# An antibody Fv against mRNA interferase RelE/StbE

An aspartate in a short loop, flanked by an asparagine and a glutamate, marks the site considered here on mRNA interferase RelE/StbE from Bacillaceae. The site also includes leucine-bearing strands and a second acidic loop.

Target sequence: MTSNYRVIIEKKAEKFIKKQDVIRKKQIMKVIEQLQVDPYRVGNVKPVKGSDFETYRYRLGDFRLIYRIHNDELLILVLDIGPRGSIYK

Starting Fv: VH: EVQLQQSGAELVKPGASVKLSCTASGFTFPGYDIHWVKQRPEQGLEWIGRINTYTGETKYDPKFQGKATITADTSSNAAYLQLSSLTSEDTAVYFCARRVGGFAYWGQGTLVTVSS VL: DIVLTQSPASLAVSLGQRATISCRASESVDGKYFDTLHWYQQKPGQPPKLLIYRVSNLGSGIPTRFSGSGSRTDFTLTINPVEADDVATYYCQQTLDGRSAFGGGTKLEIK

Folding the sequences together gives this model.
Amino acid sequence: MTSNYRVIIEKKAEKFIKKQDVIRKKQIMKVIEQLQVDPYRVGNVKPVKGSDFETYRYRLGDFRLIYRIHNDELLILVLDIGPRGSIYK
Amino acid sequence: EVQLQQSGAELVKPGASVKLSCTASGFTFPGYDIHWVKQRPEQGLEWIGRINTYTGETKYDPKFQGKATITADTSSNAAYLQLSSLTSEDTAVYFCARRVGGFAYWGQGTLVTVSS
Amino acid sequence: DIVLTQSPASLAVSLGQRATISCRASESVDGKYFDTLHWYQQKPGQPPKLLIYRVSNLGSGIPTRFSGSGSRTDFTLTINPVEADDVATYYCQQTLDGRSAFGGGTKLEIK
């Protein structure tokens, strides 16, 4: 059961990831890998309401990861990641 | 092997409705979007709309608003196209397709004939 | 609504020669994250077959004599060299913003 979604990480999210220590970086990348396998079978997510696109919020401890699924392109966009209170769409 | 198997040909009267099915194998719902395409005899391809089989969200070409209704059923691994208020202009082959970038997988098509 | 205009409507080409089919969009179909222009081959009694996706990528099992190019509003499908099996109708398609439209088609015949 392998799905090959490609991933694009937006610059804002990429910059945040680069600032994290090695352990946190590994945790974040593990979440992204899970999304690539099957984005519809990943726990700890809630839909982001009011978006024109299929968008979700993944809870990773104190952090939130915002991603969008372009299912017709087998593409996941990682739009943002950061502390709970700092994340806007 | 990814396959989309469509229901058999339909002969229907004007004013009636018809519901066509598209059953997936080699992949499972919920997930990928299923698209529907119309082709009149000796004519080109017209996109009708699509459904996201996970969320149930649909989009339609404006020409088919009110004519077409797309649904999906994850328990039967099938998508459906309902056409209402049939006229002779609805006589066509109807295809379902799965998109991966372009439409990589197509059903065999279902002929709907609306008799005058 | 984005309209795709294919030219020519029909084309007769000798075996071994180059065939070129144009698809022009009424407005840019460039996507922010991915290309949205695709090409299909259809033979009578069959569903369409994906030839080229996202402008220039070959579909599964498609020979390299098929190629695509273009951007924004102007796109081209090239068949070189043309073979007898290429007798078919060819369609372009755009998929910008999750919607779709097809071009009117181009019939290819062998001269």

All structures are models, and each gain, loss or retention of binding is computed rather than measured. Numbering is sequential along each chain. Binder residues carry the prefix VH or VL, and all others belong to the target. Each candidate is built on and compared with the working design, the best obtained up to that point.

## The Asp72 loop and its flanking strands

Candidate 1 carries VH V100H, replacing a CDR-H3 valine that rests against target Leu74. It ranks worse and is set aside. The complex cannot be modelled reliably, so it is only an inference that the leucine prefers a compact, nonpolar partner.

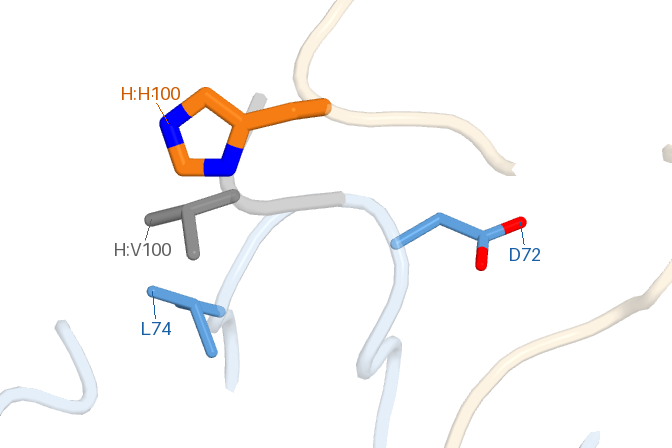
VH V100H beside target Asp72 and Leu74, with the old side chain in gray, the new one in orange and target residues in blue. Dashes in these pictures mark polar contacts in a single prediction; the text counts only contacts that most of the models share.

Candidate 2 introduces VH D33N in CDR-H1, where the aspartate hydrogen-bonds to Asn71 and lies against the similarly charged Asp72. The modelled interface improves greatly, and this becomes the working design. The asparagine hydrogen-bonds to both target residues. It probably relieves repulsion while supplying a donor of nearly the same shape.

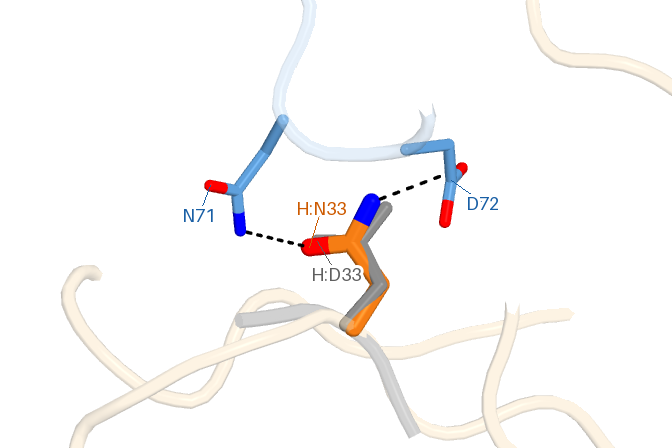
VH D33N with target Asn71 and Asp72.

Candidate 3 combines VL F34Y+D97N. The CDR-L1 phenylalanine lies against His70, Glu73 and Leu75, while the CDR-L3 aspartate grazes Phe53. The pair ranks better, and both replacements are kept. The tyrosine preserves the packing and adds a hydrogen bond to His70, and the asparagine brushes Asp52 and Phe53. Either the new bond or the removal of negative charge near an acidic loop could be responsible.

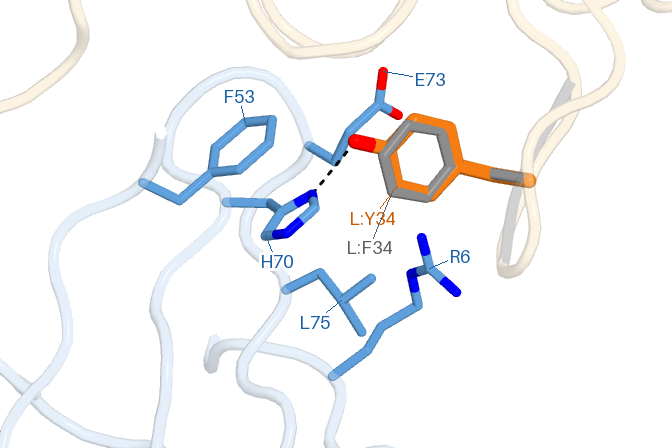
VL F34Y among target His70, Glu73 and Leu75.

Candidate 4 carries VH N33Y+G101R+F103I. The asparagine bonds to Asn71 and Asp72, the glycine pairs its backbone with that of Asp72, and the phenylalanine has no persistent target contact. The combination is predicted to be tolerated, ranking about level, and is not adopted. The tyrosine bonds to Glu54. The arginine keeps the backbone pairing and bonds to the main chain of Glu73 and Leu74, but approaches the positive Arg6. Some neighbouring packing is lost, so gains and costs may cancel.

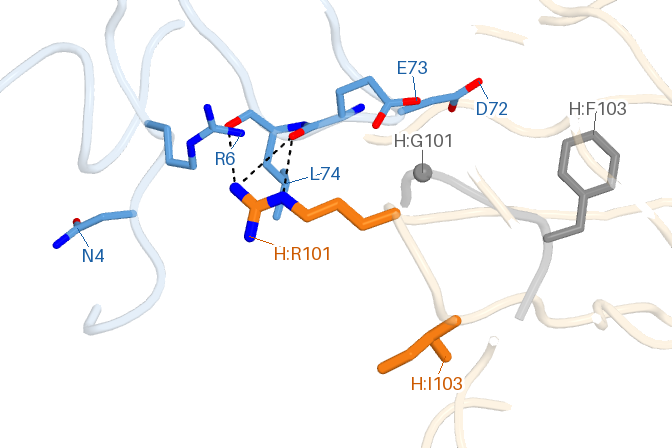
VH G101R+F103I with target Arg6, Asp72, Glu73 and Leu74.

Candidate 5 joins VH G101L to VL V29I+Y34F. The glycine makes the backbone bond to Asp72, the valine has no lasting contact, and the tyrosine bonds to His70. It ranks far worse and yields no dependable model of the complex. Removing the tyrosine hydroxyl may contribute, but the cause is unresolved. Bulk at VH 101 is an insufficient explanation, since candidate 4 accommodates arginine there.

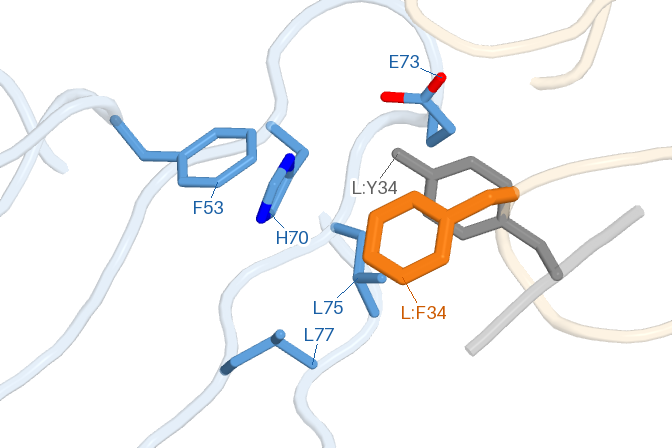
VL Y34F with target His70, Glu73 and Leu75.

## The Glu10 and Tyr40 sides of the site

Candidate 6 is VH R50N + VL Y33F. The arginine only skims Asp52 and Glu54, whereas the tyrosine covers Ile8, Glu10 and Leu77 and hydrogen-bonds to Glu10. The modelled interface deteriorates sharply. The phenylalanine loses the Glu10 bond and the Ile8 contact, and the new asparagine scarcely reaches Asp72. The missing hydroxyl is a plausible cause, as is reduced positive charge near an acidic surface.

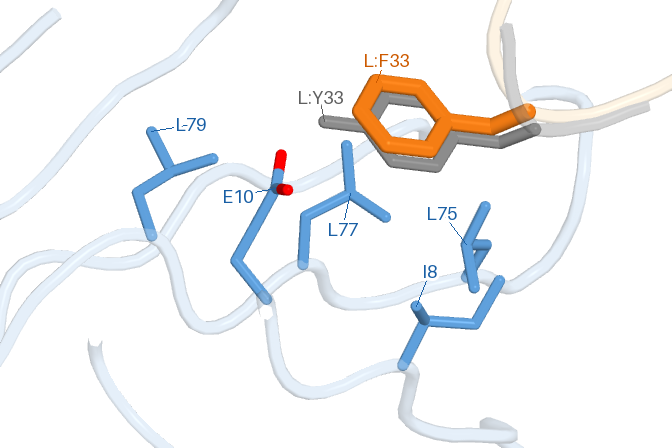
VL Y33F against target Ile8, Glu10 and Leu77.

Candidate 7 makes the single replacement VH N52L, at a CDR-H2 asparagine that hydrogen-bonds to Tyr40 and Glu54. This is predicted to be highly damaging. Leucine still touches Glu54 but forms neither bond. Because the side chains are similar in size, the position appears to depend on the polar amide.

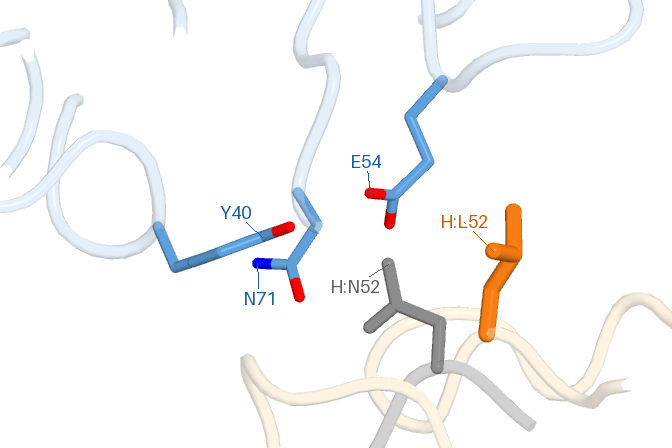
VH N52L with target Tyr40, Glu54 and Asn71.

## Around Asp72 and Leu74

In candidate 8, VH Y32L+H35A replaces a tyrosine lying on Leu74 and a histidine hydrogen-bonded to Asp72. The result is markedly inferior by the score. Leucine retains contact with Leu74 and adds Tyr5, but alanine no longer engages the target. The lost Asp72 bond is the likelier cause, although neither replacement is tested alone.

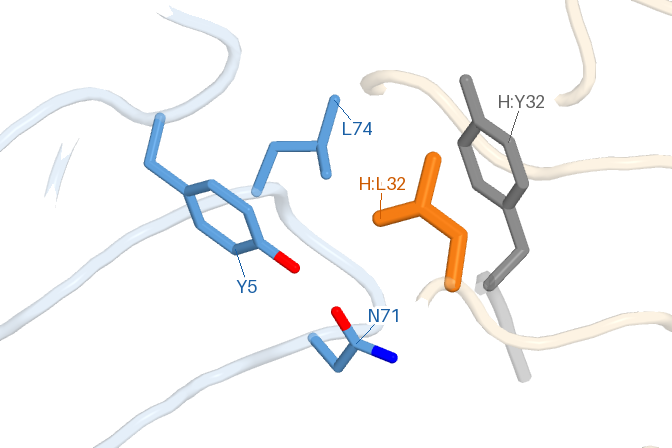
VH Y32L near target Tyr5, Asn71 and Leu74.

Candidate 9, VH H35R+V100K, alters the same Asp72-bonded histidine and the valine beside Leu74. It ranks far below the working design, and its placement on the target is too uncertain to assign contacts. Long cationic side chains may fit these positions poorly despite the nearby acids.

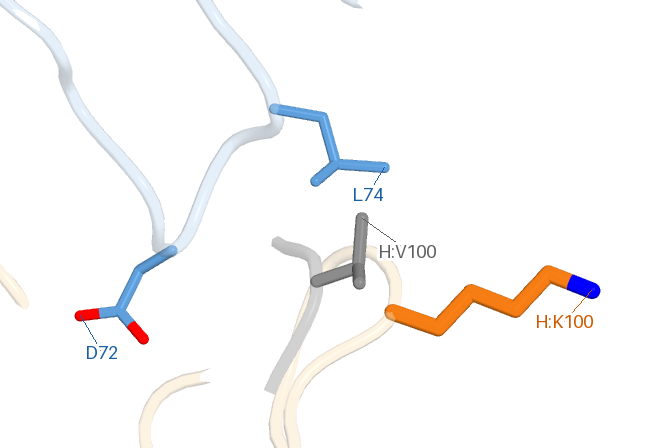
VH V100K, laid onto the working design's pose, with target Asp72 and Leu74.

Candidate 10 combines VH Y32R+H35Y with VL Y33I. The original residues meet Leu74, Asp72 and the patch around Glu10, respectively. The modelled interface deteriorates severely, and the Fv shifts. The arginine bonds to Tyr5 and the new tyrosine to Asp72, while the isoleucine touches Phe53 instead of Ile8, Glu10 and Leu77. Leaving that patch, or enlarging VH 35, may outweigh the new bonds.

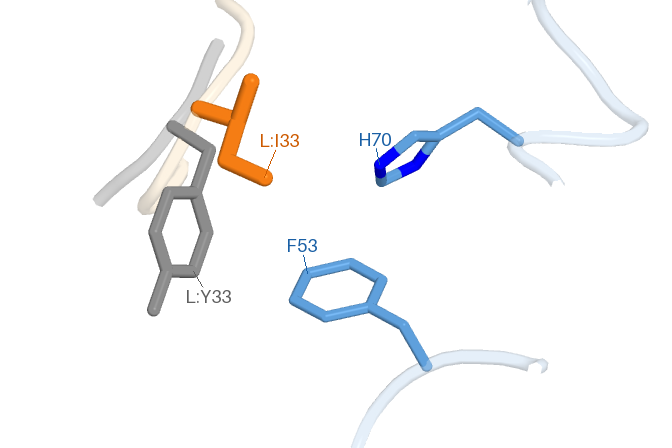
VL Y33I with target Phe53 and His70, the earlier binder laid onto the new pose.

## The loop from Ser51 to Glu54

Candidate 11 carries VH F29Q+E57R and VL D35N. The glutamate, in CDR-H2, sits near the negative Glu54, and the other two residues make no consistent target contact. The set is predicted to be advantageous, and all three replacements enter the working design. The arginine bonds to the backbone of Ser51 and Phe53 and lies along Asp52 and Glu54. The glutamine grazes Tyr5 and Leu74, while the asparagine still has no stable contact.

Charge reversal beside an acidic loop is the most plausible explanation, though it is not isolated. Other contacts also change: VH Pro30 now meets Asp38 and Arg41, and VH Tyr32 leaves Leu74.

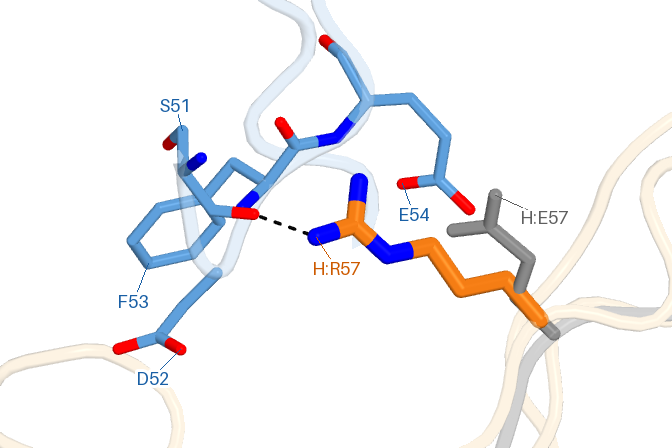
VH E57R with target Ser51, Asp52, Phe53 and Glu54.

## Asn71, Asp72 and the strand face

Candidate 12 introduces VH N33S, where the asparagine sits against Asn71 and Asp72 and hydrogen-bonds with both. It ranks much worse. Serine still bonds to Asp72, but the Asn71 contacts disappear, the Fv moves, and VH His35 loses its Asp72 bond. Neutrality alone thus seems insufficient, and serine may be too short to support the arrangement.

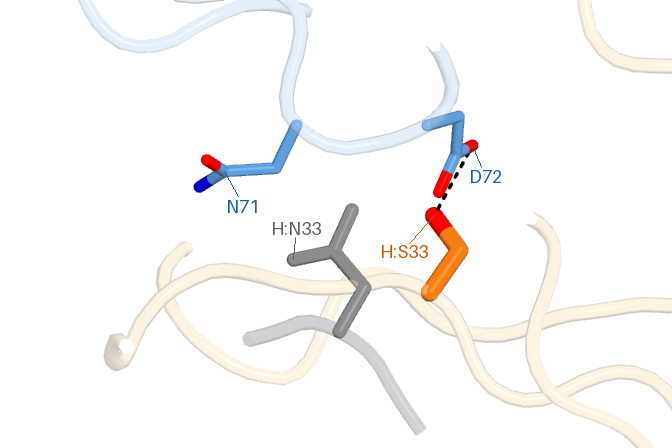
VH N33S beside target Asn71 and Asp72.

Candidate 13, VH Y54Q + VL Y34N, exchanges two tyrosines for amides. The VH ring contacts Tyr40 and Arg41, while the VL residue covers His70, Glu73 and Leu75 and bonds to His70. The pair is predicted to be strongly damaging. Glutamine retains only Tyr40, and asparagine only Glu73, although it gains a bond to Arg6. The amides probably cannot replace the broad packing surface of the rings.

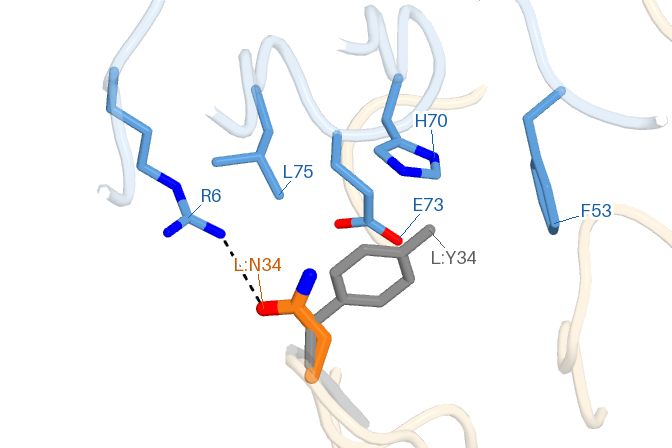
VL Y34N with target Arg6, His70, Glu73 and Leu75.

Candidate 14 unites VH Y32W+K59L with VL Y33R. The VH tyrosine lightly touches Asn71, the lysine forms a salt bridge with Asp52, and the VL tyrosine engages Ile8, Glu10 and Leu77. It is far inferior by the score. Arginine pairs with Glu10 and keeps Leu77 but loses Ile8, leucine gives up Asp52, and tryptophan makes only marginal contact. The new salt bridge apparently fails to offset these losses.

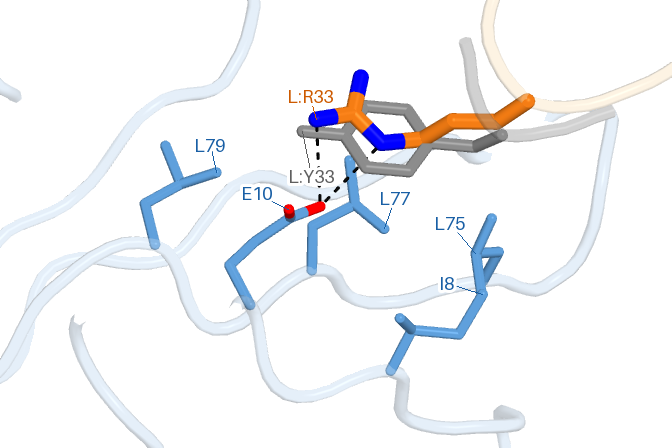
VL Y33R near target Ile8, Glu10 and Leu77.

Candidate 15 is VH G101N + VL Y33P, changing the glycine paired with the Asp72 backbone and the tyrosine bonded to Glu10. The modelled interface deteriorates greatly. Asparagine preserves the backbone bond, whereas proline touches only Leu75. This suggests that losing the tyrosine is the main cost, although a contribution from the asparagine cannot be excluded.

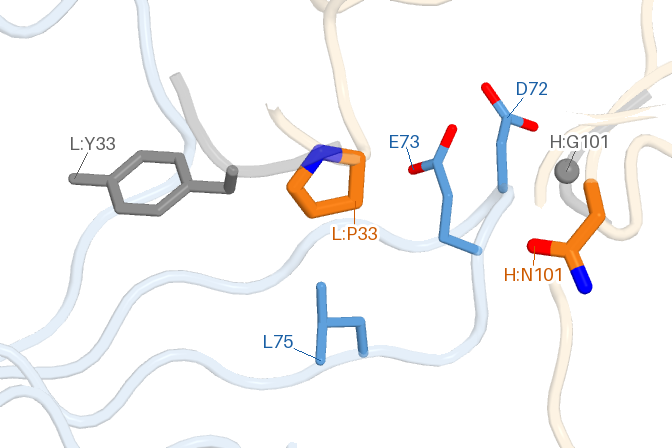
VL Y33P + VH G101N with target Asp72, Glu73 and Leu75, the earlier binder laid onto the new pose.

## Asp38 and Arg41

Candidate 16 places VH P30H in CDR-H1, where the proline leans on Asp38 and Arg41. It ranks about the same, leaving the working design unchanged. Histidine keeps the packing and hydrogen-bonds to both residues. Such bonds may gain little over those that these charged groups already make with water.

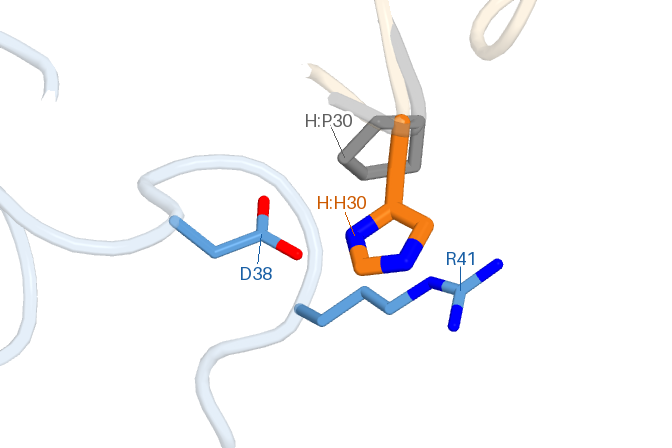
VH P30H with target Asp38 and Arg41.

## The whole interface

The best design overall is candidate 11, which ranks far better than the starting Fv and has a confidently predicted interface. It carries VH F29Q+D33N+E57R and VL F34Y+D35N+D97N.

Final Fv: VH: EVQLQQSGAELVKPGASVKLSCTASGFTQPGYNIHWVKQRPEQGLEWIGRINTYTGRTKYDPKFQGKATITADTSSNAAYLQLSSLTSEDTAVYFCARRVGGFAYWGQGTLVTVSS VL: DIVLTQSPASLAVSLGQRATISCRASESVDGKYYNTLHWYQQKPGQPPKLLIYRVSNLGSGIPTRFSGSGSRTDFTLTINPVEADDVATYYCQQTLNGRSAFGGGTKLEIK

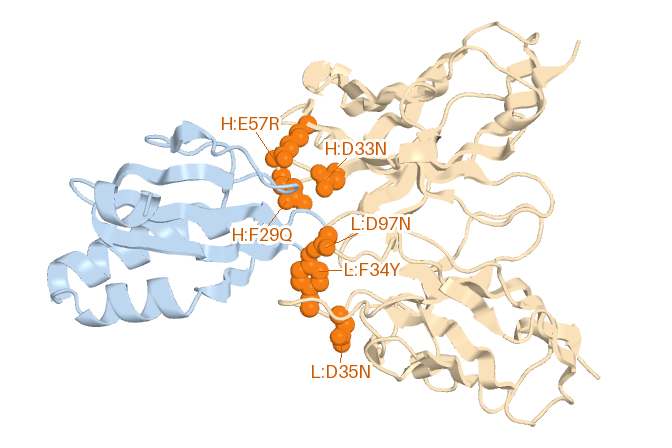
The final complex, with the target in pale blue, the binder in pale orange and side chains that differ from the start as orange spheres.

The predictions favor a binder that surrounds Asp72 with well-fitted donors and positive charge. VH Asn33 and VH His35 hydrogen-bond to it, VH Arg98 and VH Arg99 form salt bridges, and VH Gly101 pairs with its backbone. Alongside, a compact hydrophobe such as VH Val100 suits Leu74. The Tyr40 and Glu54 region favors the amide of VH Asn52, and the acidic loop around Asp52 is matched by VH Arg57 and VH Lys59.

Tyrosines are favored at VL 33 and VL 34, where they cover the strands and bond to Glu10 and His70, and possibly at VH 54. The evidence is most direct for VH 33, VH 52 and VH 100, which are each varied alone; the other preferences rest on combined replacements or modelled contacts.

The models argue against placing acids opposite the acidic loops, shortening the partners of Asp72, exchanging the VH 52 amide for a hydrophobe, and removing the CDR-L1 rings. Added positive charge or extra hydrogen bonds do not by themselves improve predicted binding, and appear useful only where the side chain also fits.